# Mutating a minibinder against a Thermodesulfobacteriota transporter

The target is a transporter from Thermodesulfobacteriota, possibly just one domain of it.

Target sequence: MNDGKVYKFVEFVGTSKVSWEDAAINAVNTASKKYSDLRVGEIIKQDLTIEAGKVSLFRVRINISYRFHL

Starting binder: MSIEVTWSDGRRLEIPPREARRLAAEARRRGIDYPPSRNPRRPRIVLLEDGGYLFIRPEPGRVTVRANVPEESERLALLIAAAVAERYEREQ

A model of the two together, with the target as the first chain:
Amino acid sequence: MNDGKVYKFVEFVGTSKVSWEDAAINAVNTASKKYSDLRVGEIIKQDLTIEAGKVSLFRVRINISYRFHL
Amino acid sequence: MSIEVTWSDGRRLEIPPREARRLAAEARRRGIDYPPSRNPRRPRIVLLEDGGYLFIRPEPGRVTVRANVPEESERLALLIAAAVAERYEREQ
Repeated sequence: MNDGKVYKFVEFVGTSKVSWEDAAINAVNTASKKYSDLRVGEIIKQDLTIEAGKVSLFRVRINISYRFHL
Repeated sequence: MSIEVTWSDGRRLEIPPREARRLAAEARRRGIDYPPSRNPRRPRIVLLEDGGYLFIRPEPGRVTVRANVPEESERLALLIAAAVAERYEREQ
């Protein structure tokens, strides 16, 4: 159990032409440009877009926690 | 519950429930800590300080893990996975 640690959450939609896992990584990498000490990304939803009958883009909605420091 | 791990090099490891519970107990003793999750059934990515990561997917009766970590962090990956599996099992 955390003893007084505070976490904040930031939500992103990550995308990838490769996979849902890569989409999650892209979201984490982007989030790391503004937030430090990222810990866990909870995957809320996964979907994909279809264009001309083919998969175009993998998408993931991910809620990423980070340790909050004053 | 059991844990199935696939490492980035394709190696696979199956951890039966008794060993998973032992690993979870070790994780507690070492104070391995991660933020709470609102829904223990959701997949998650756990980020390690060395840049490695774990994709953890709780499933009926098991937890599956895809781990991209250096060899020296493989034990830590197992401890984290076991902690997640313990919580998932308790909250069912």

Every structure and every effect on binding described here comes from computation, not from an experiment.

## I45→F and L47→D

Mutating the binder's I45→F and L47→D is likely a major setback. In the starting design, both residues sit on the third strand and form backbone hydrogen bonds with the target, I45 to G41 and L47 to R39. I45 also rests against the target's I25, while L47 nestles among V28, L38 and R39.

The mutant cannot be placed reliably on the target. A bulky ring may crowd the strand pairing, and aspartate probably suits leucine's greasy surroundings poorly. The starting sequence remains the working design.

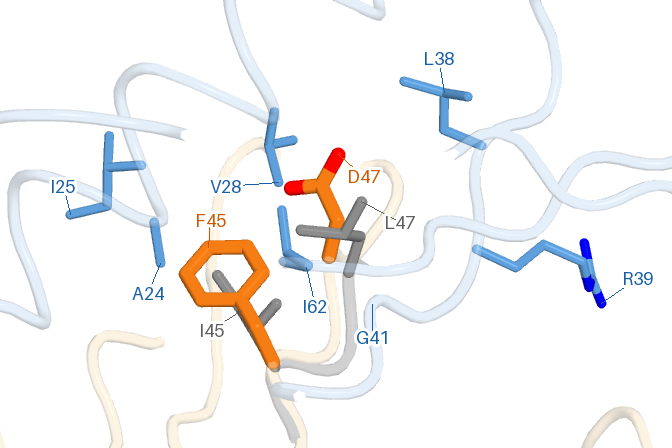
I45→F and L47→D near the target's I25, V28, R39 and G41, with old side chains in gray, new ones in orange and target residues in blue. Dashes in these pictures mark polar contacts in a single prediction; the description keeps to bonds found in a majority of the models.

## I45→V and L47→A

Under I45→V and L47→A, the predicted interface becomes weaker. Both backbone hydrogen bonds survive, but the shorter side chains no longer reach the target's I25, V28 and L38. The binder's F55 also loses the target's A24.

New contacts from the binder's V46 to V40 and Y53 to N29 do not make up the difference. Strand pairing seems to need hydrophobic bulk alongside it, and the mutant is dropped.

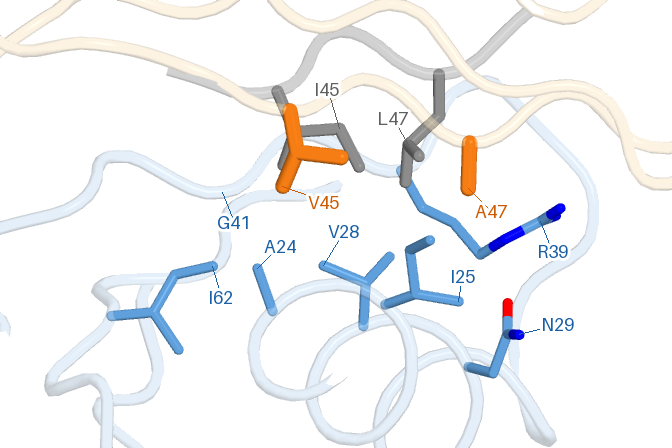
I45→V and L47→A beside the target's I25, V28, R39 and G41.

## R44→P and R66→L

In silico, R44→P with R66→L should sharply lower affinity. The binder's R44 lies against the target's V40, and R66, on the fifth strand, forms a salt bridge with the target's E21.

No dependable complex emerges for the mutant. Proline lacks an amide hydrogen and restricts the backbone, so it may distort the pairing strand, while leucine cannot form a salt bridge. Neither mutation is kept.

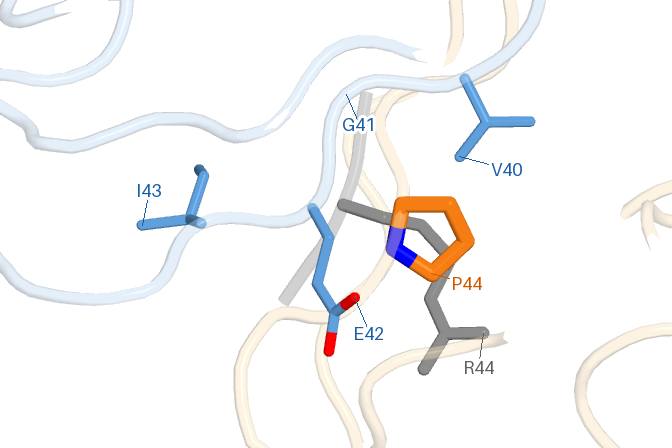
R44→P, laid onto the working design's pose, near the target's V40, G41, E42 and I43.

## N39→R and R44→K

N39→R with R44→K is likely a step backward. The binder's loop residue N39 has a backbone hydrogen bond with the target's E42. Arginine instead forms a salt bridge there and touches I44, while lysine at 44 keeps the contact with V40.

However, the binder's R42 loses its own bridge to E42, and P35 slips off V40. Although S37 and R42 pick up hydrogen bonds, the loop appears mostly to trade one interaction for another. The working design stays.

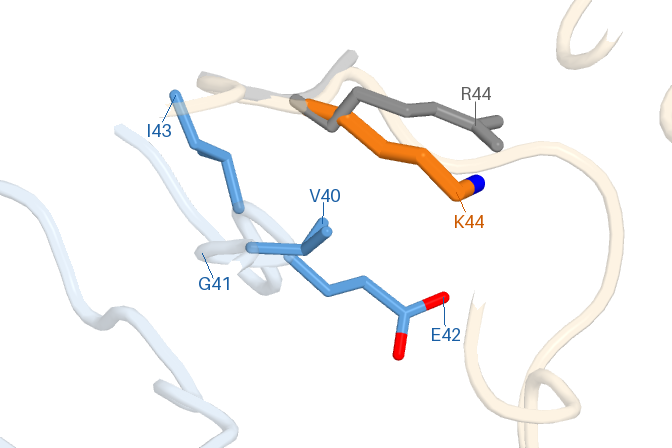
R44→K alongside the target's V40, G41, E42 and I43.

## Y34→A and R66→S

With Y34→A and R66→S, the interface is expected to weaken. The binder's Y34 leans on the target's V40 from a loop, whereas alanine has no lasting contact. Serine at 66 replaces the salt bridge to the target's E21 with a hydrogen bond.

The neighboring P35 also loses the target's Y7, though S37 gains a hydrogen bond to E42. Any of the losses could contribute, and the pair is set aside.

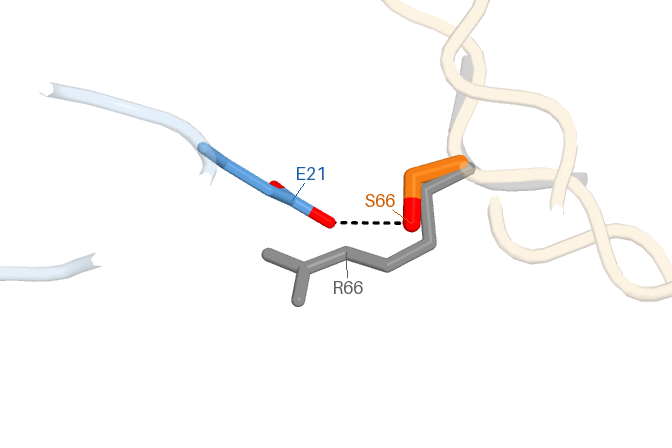
R66→S next to the target's E21.

## R44→T and R57→Q

In silico, R44→T with R57→Q should reduce affinity substantially. Threonine only grazes the target's V40, where arginine's long chain made firm contact. On the binder's fourth strand, R57 merely brushes the target's Q46, and glutamine finds no regular partner.

The binder's F55 also comes away from A24 and I25 on the target's helix. That suggests a wider disturbance to the hydrophobic fit, and both mutations are discarded.

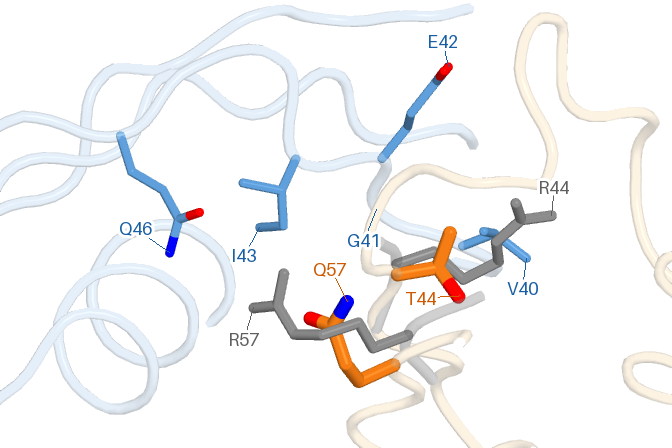
R44→T and R57→Q with the target's V40, G41, E42 and Q46.

## R42→H and R44→H

R42→H with R44→H is likely a setback. The binder's loop residue R42 touches the target's E42 and I44, with a salt bridge to E42. Histidine hydrogen-bonds to that glutamate instead, keeps I44 and adds I43. At position 44, histidine contacts both V40 and E42.

The binder's E49 even gains a salt bridge to the target's R39. These contacts do not readily explain the decline, and the working design is unchanged.

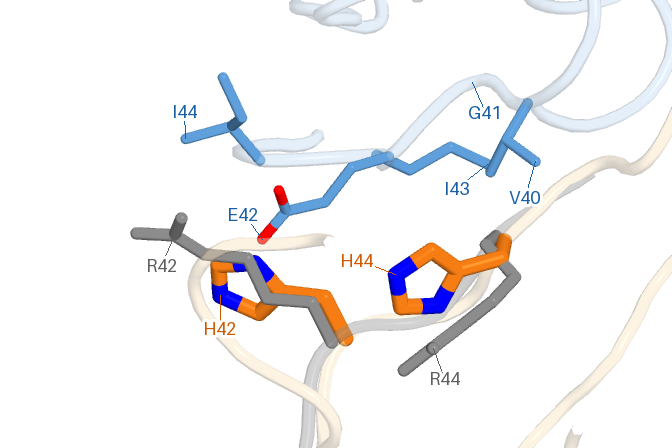
R42→H and R44→H along the target's V40, E42, I43 and I44.

## I45→D and V46→W

Under I45→D and V46→W, the modelled interface becomes far weaker. The binder's I45 pairs with the target's G41 and touches I25, while V46 only skims R39 and V40.

The mutant has no trustworthy docked arrangement. Burying a charge at 45 is probably costly, and tryptophan may be too large for the neighboring spot. Neither goes forward.

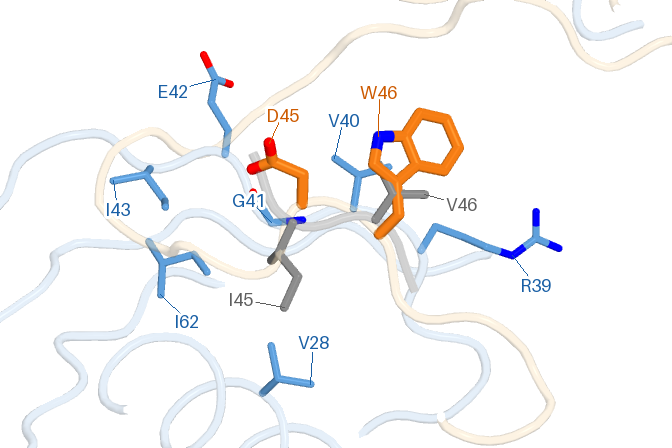
I45→D and V46→W, laid onto the working design's pose, near the target's V28, R39, V40 and G41.

## R42→D and R57→L

In silico, R42→D with R57→L should lower affinity. Aspartate gives up the salt bridge to the target's E42 and makes only glancing contact with I43 and I44. Leucine at 57 loses arginine's faint touch on the target's Q46.

Repulsion between the new aspartate and E42 is a plausible cause, though its effect is not isolated. The starting sequence is still the working design.

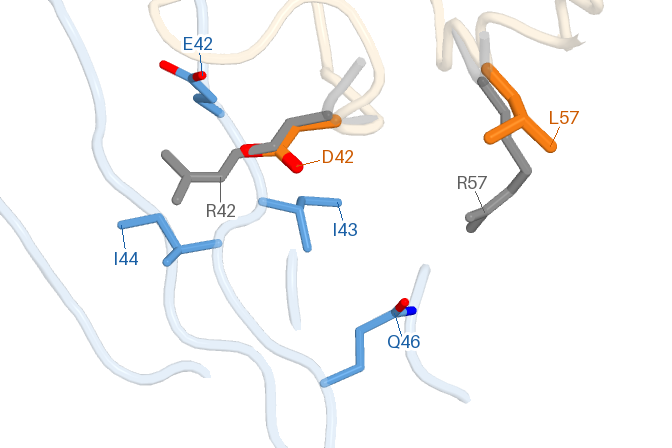
R42→D and R57→L near the target's E42, I43, I44 and Q46.

## Y34→Q and R42→A

Y34→Q with R42→A is likely an improvement. Glutamine only brushes the target's V40, where tyrosine sat firmly. Alanine still touches the target's E42, but without the salt bridge or the contact with I44.

Elsewhere, the binder's P36 settles against the target's Y7, and V46 against V40. Smaller side chains may let the loop and strand seat better, although neither mutation can be credited alone. The R42 salt bridge appears dispensable. This mutant becomes the working design.

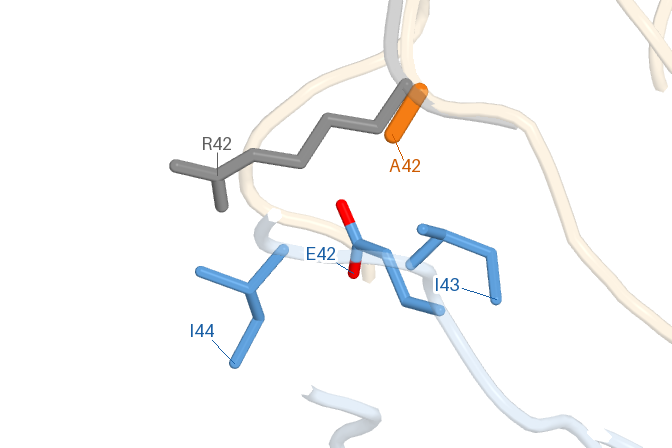
R42→A beside the target's E42, I43 and I44.

## I45→Q and Y53→L

With I45→Q and Y53→L, the predicted interface becomes much weaker. In the new working design, the binder's I45 lies against the target's G41 and pairs with its backbone, while Y53 covers the target's I25.

How this mutant would dock is left unresolved. Glutamine puts a polar amide in a largely nonpolar spot, and leucine may not match the reach of the tyrosine ring. Both are left behind.

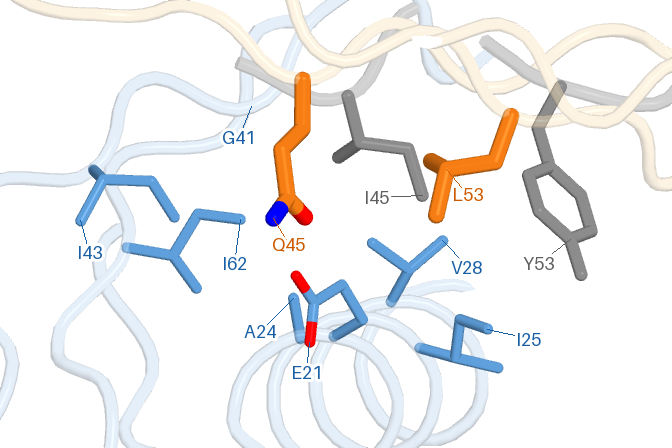
I45→Q and Y53→L facing the target's A24, I25, V28 and G41.

## P35→I and F55→D

In silico, P35→I with F55→D should cut affinity severely. The binder's P35 tucks among the target's Y7, R39, V40 and S65. F55, on the fourth strand, spreads over the target's helix at E21, A24 and I25.

The prediction offers no convincing placement for the mutant. Aspartate probably fares badly on a hydrophobic patch beside a glutamate, and removing proline may loosen the loop. The working design holds.

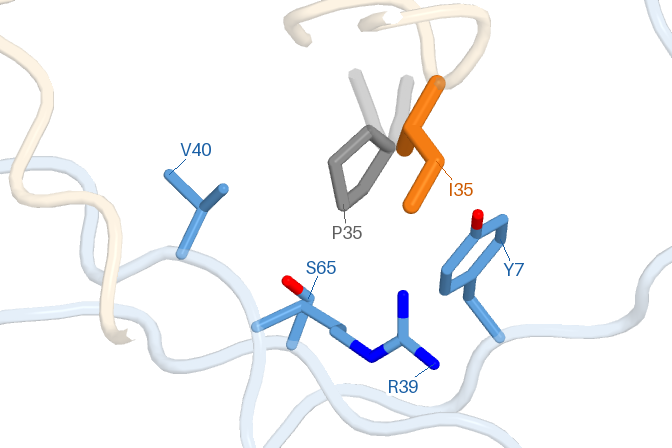
P35→I, laid onto the working design's pose, among the target's Y7, R39, V40 and S65.

## F55→V and R66→Q

F55→V with R66→Q is likely a large setback. Valine loses the target's A24 and I25 and scarcely reaches E21. Glutamine at 66 makes no consistent contact in place of the salt bridge, and the binder's I45 loses its close fit against the target's G41.

Valine is still hydrophobic, so position 55 may need size as well, though the lost bridge complicates that reading. The mutant is not kept.

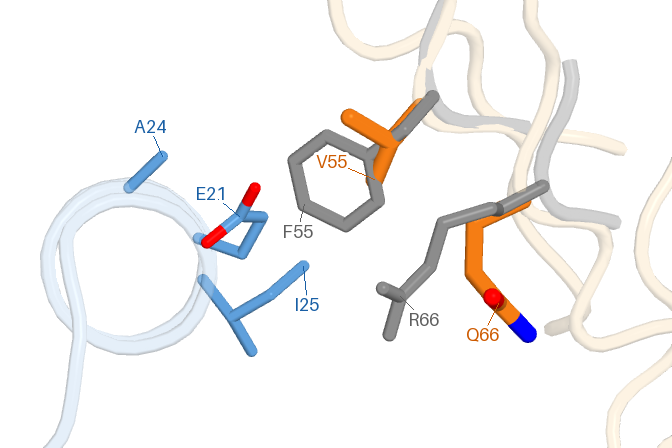
F55→V and R66→Q opposite the target's E21, A24 and I25.

## P35→A and L47→K

Under P35→A and L47→K, the computed interface weakens greatly. Alanine keeps the target's Y7 and adds F9, but loses R39, V40 and S65. Lysine retains the target's V28 and the backbone bond to R39, and hydrogen-bonds to S32, yet no longer nestles against L38 and R39.

The binder's D33 and I45 gain contacts, while F55 loses A24 and R66 draws back from E21. The new interactions seem a poor substitute for the snug fit of proline and leucine, which both stay.

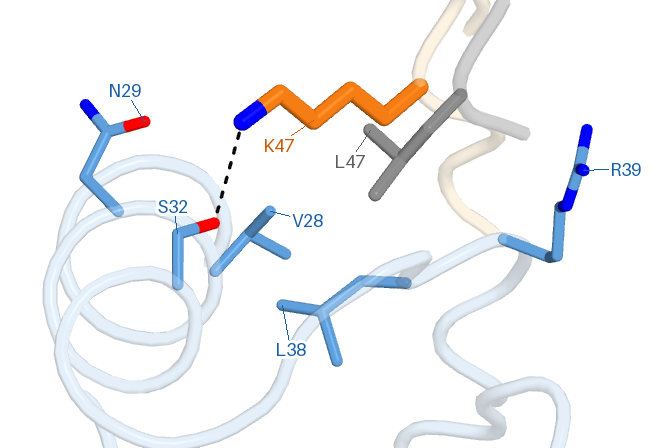
L47→K near the target's V28, S32, L38 and R39.

## N39→Y and R66→Y

In silico, N39→Y with R66→Y should raise affinity. Tyrosine at 39 keeps the backbone hydrogen bond with the target's E42 and now lies across E42, I44 and N63. Tyrosine at 66 has no persistent target contact, so the E21 salt bridge is gone.

The binder's R38 now meets the target's F9, R44 forms a salt bridge with E42, and F55 reaches I43, as P43 eases off that residue. The broad ring at 39 plausibly helps by covering more of the target's sheet, but it is never tried alone. Both mutations join the working design.

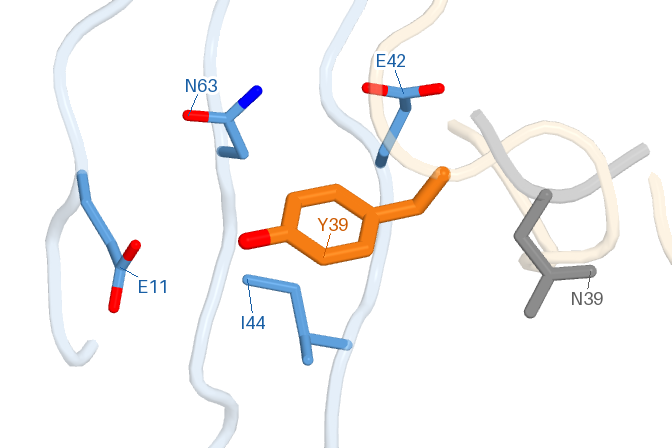
N39→Y beside the target's E11, E42, I44 and N63.

## I45→Q and F55→N

I45→Q with F55→N is likely a severe setback. The binder's I45 sits against the target's G41, and F55 now spans E21, A24, I25 and I43.

With polar amides at both positions, no reliable binding mode is found. They probably cannot replace the hydrophobic cover between the target's helix and strand, so the working design is retained.

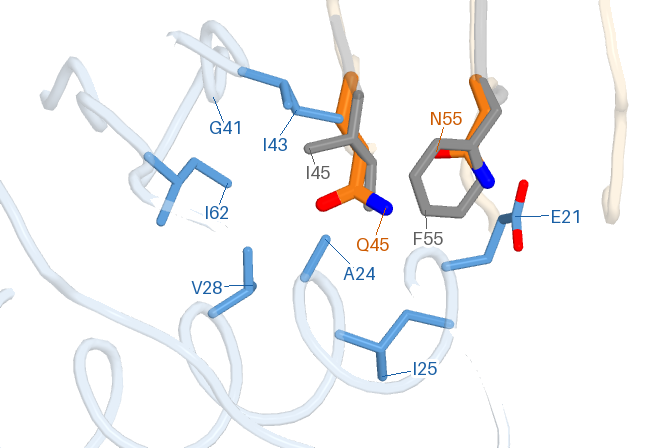
I45→Q and F55→N, laid onto the working design's pose, near the target's A24, I25, G41 and I43.

## The final design

The best design carries Y34→Q, N39→Y, R42→A and R66→Y. It is predicted to bind far better than the starting design, with a confidently modelled interface.

Final binder: MSIEVTWSDGRRLEIPPREARRLAAEARRRGIDQPPSRYPRAPRIVLLEDGGYLFIRPEPGRVTVYANVPEESERLALLIAAAVAERYEREQ

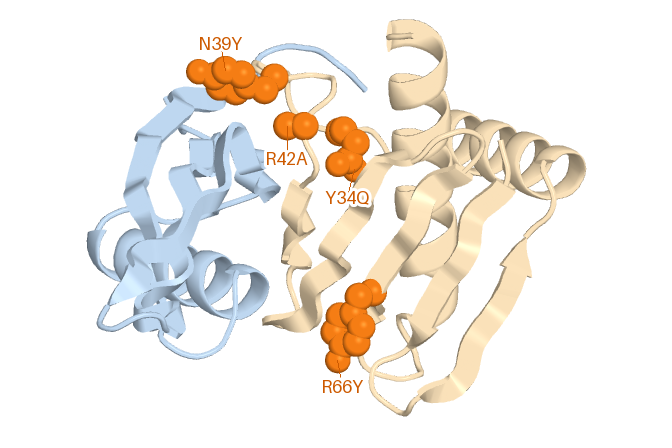
The final complex, with the target in pale blue, the binder in pale orange and side chains that differ from the start as orange spheres.

## What this target wants

The predictions favor a binder that pairs with the target's strand, using the backbones of P43, I45 and L47 against the target's I43, G41 and R39. Around that pairing they favor sizeable hydrophobic side chains: isoleucine at 45, leucine at 47 against the target's V28 and L38, and aromatic rings at 53 and 55 over its I25. Every mutant that alters these side chains fares worse, though always with two changes at once.

In the binder's loop, the models prefer proline at 35 near the target's Y7 and V40, tyrosine at 39 over E42, I44 and N63, and a small neutral residue at 42, accompanied by glutamine at 34. Arginine suits position 44, where it touches V40 and forms a salt bridge to E42. The starting salt bridges from the binder's R42 and R66 appear expendable.

The predictions argue against polar, charged or undersized side chains at 45, 47 and 55, proline within the pairing strand at 44, and an acid facing the target's E42.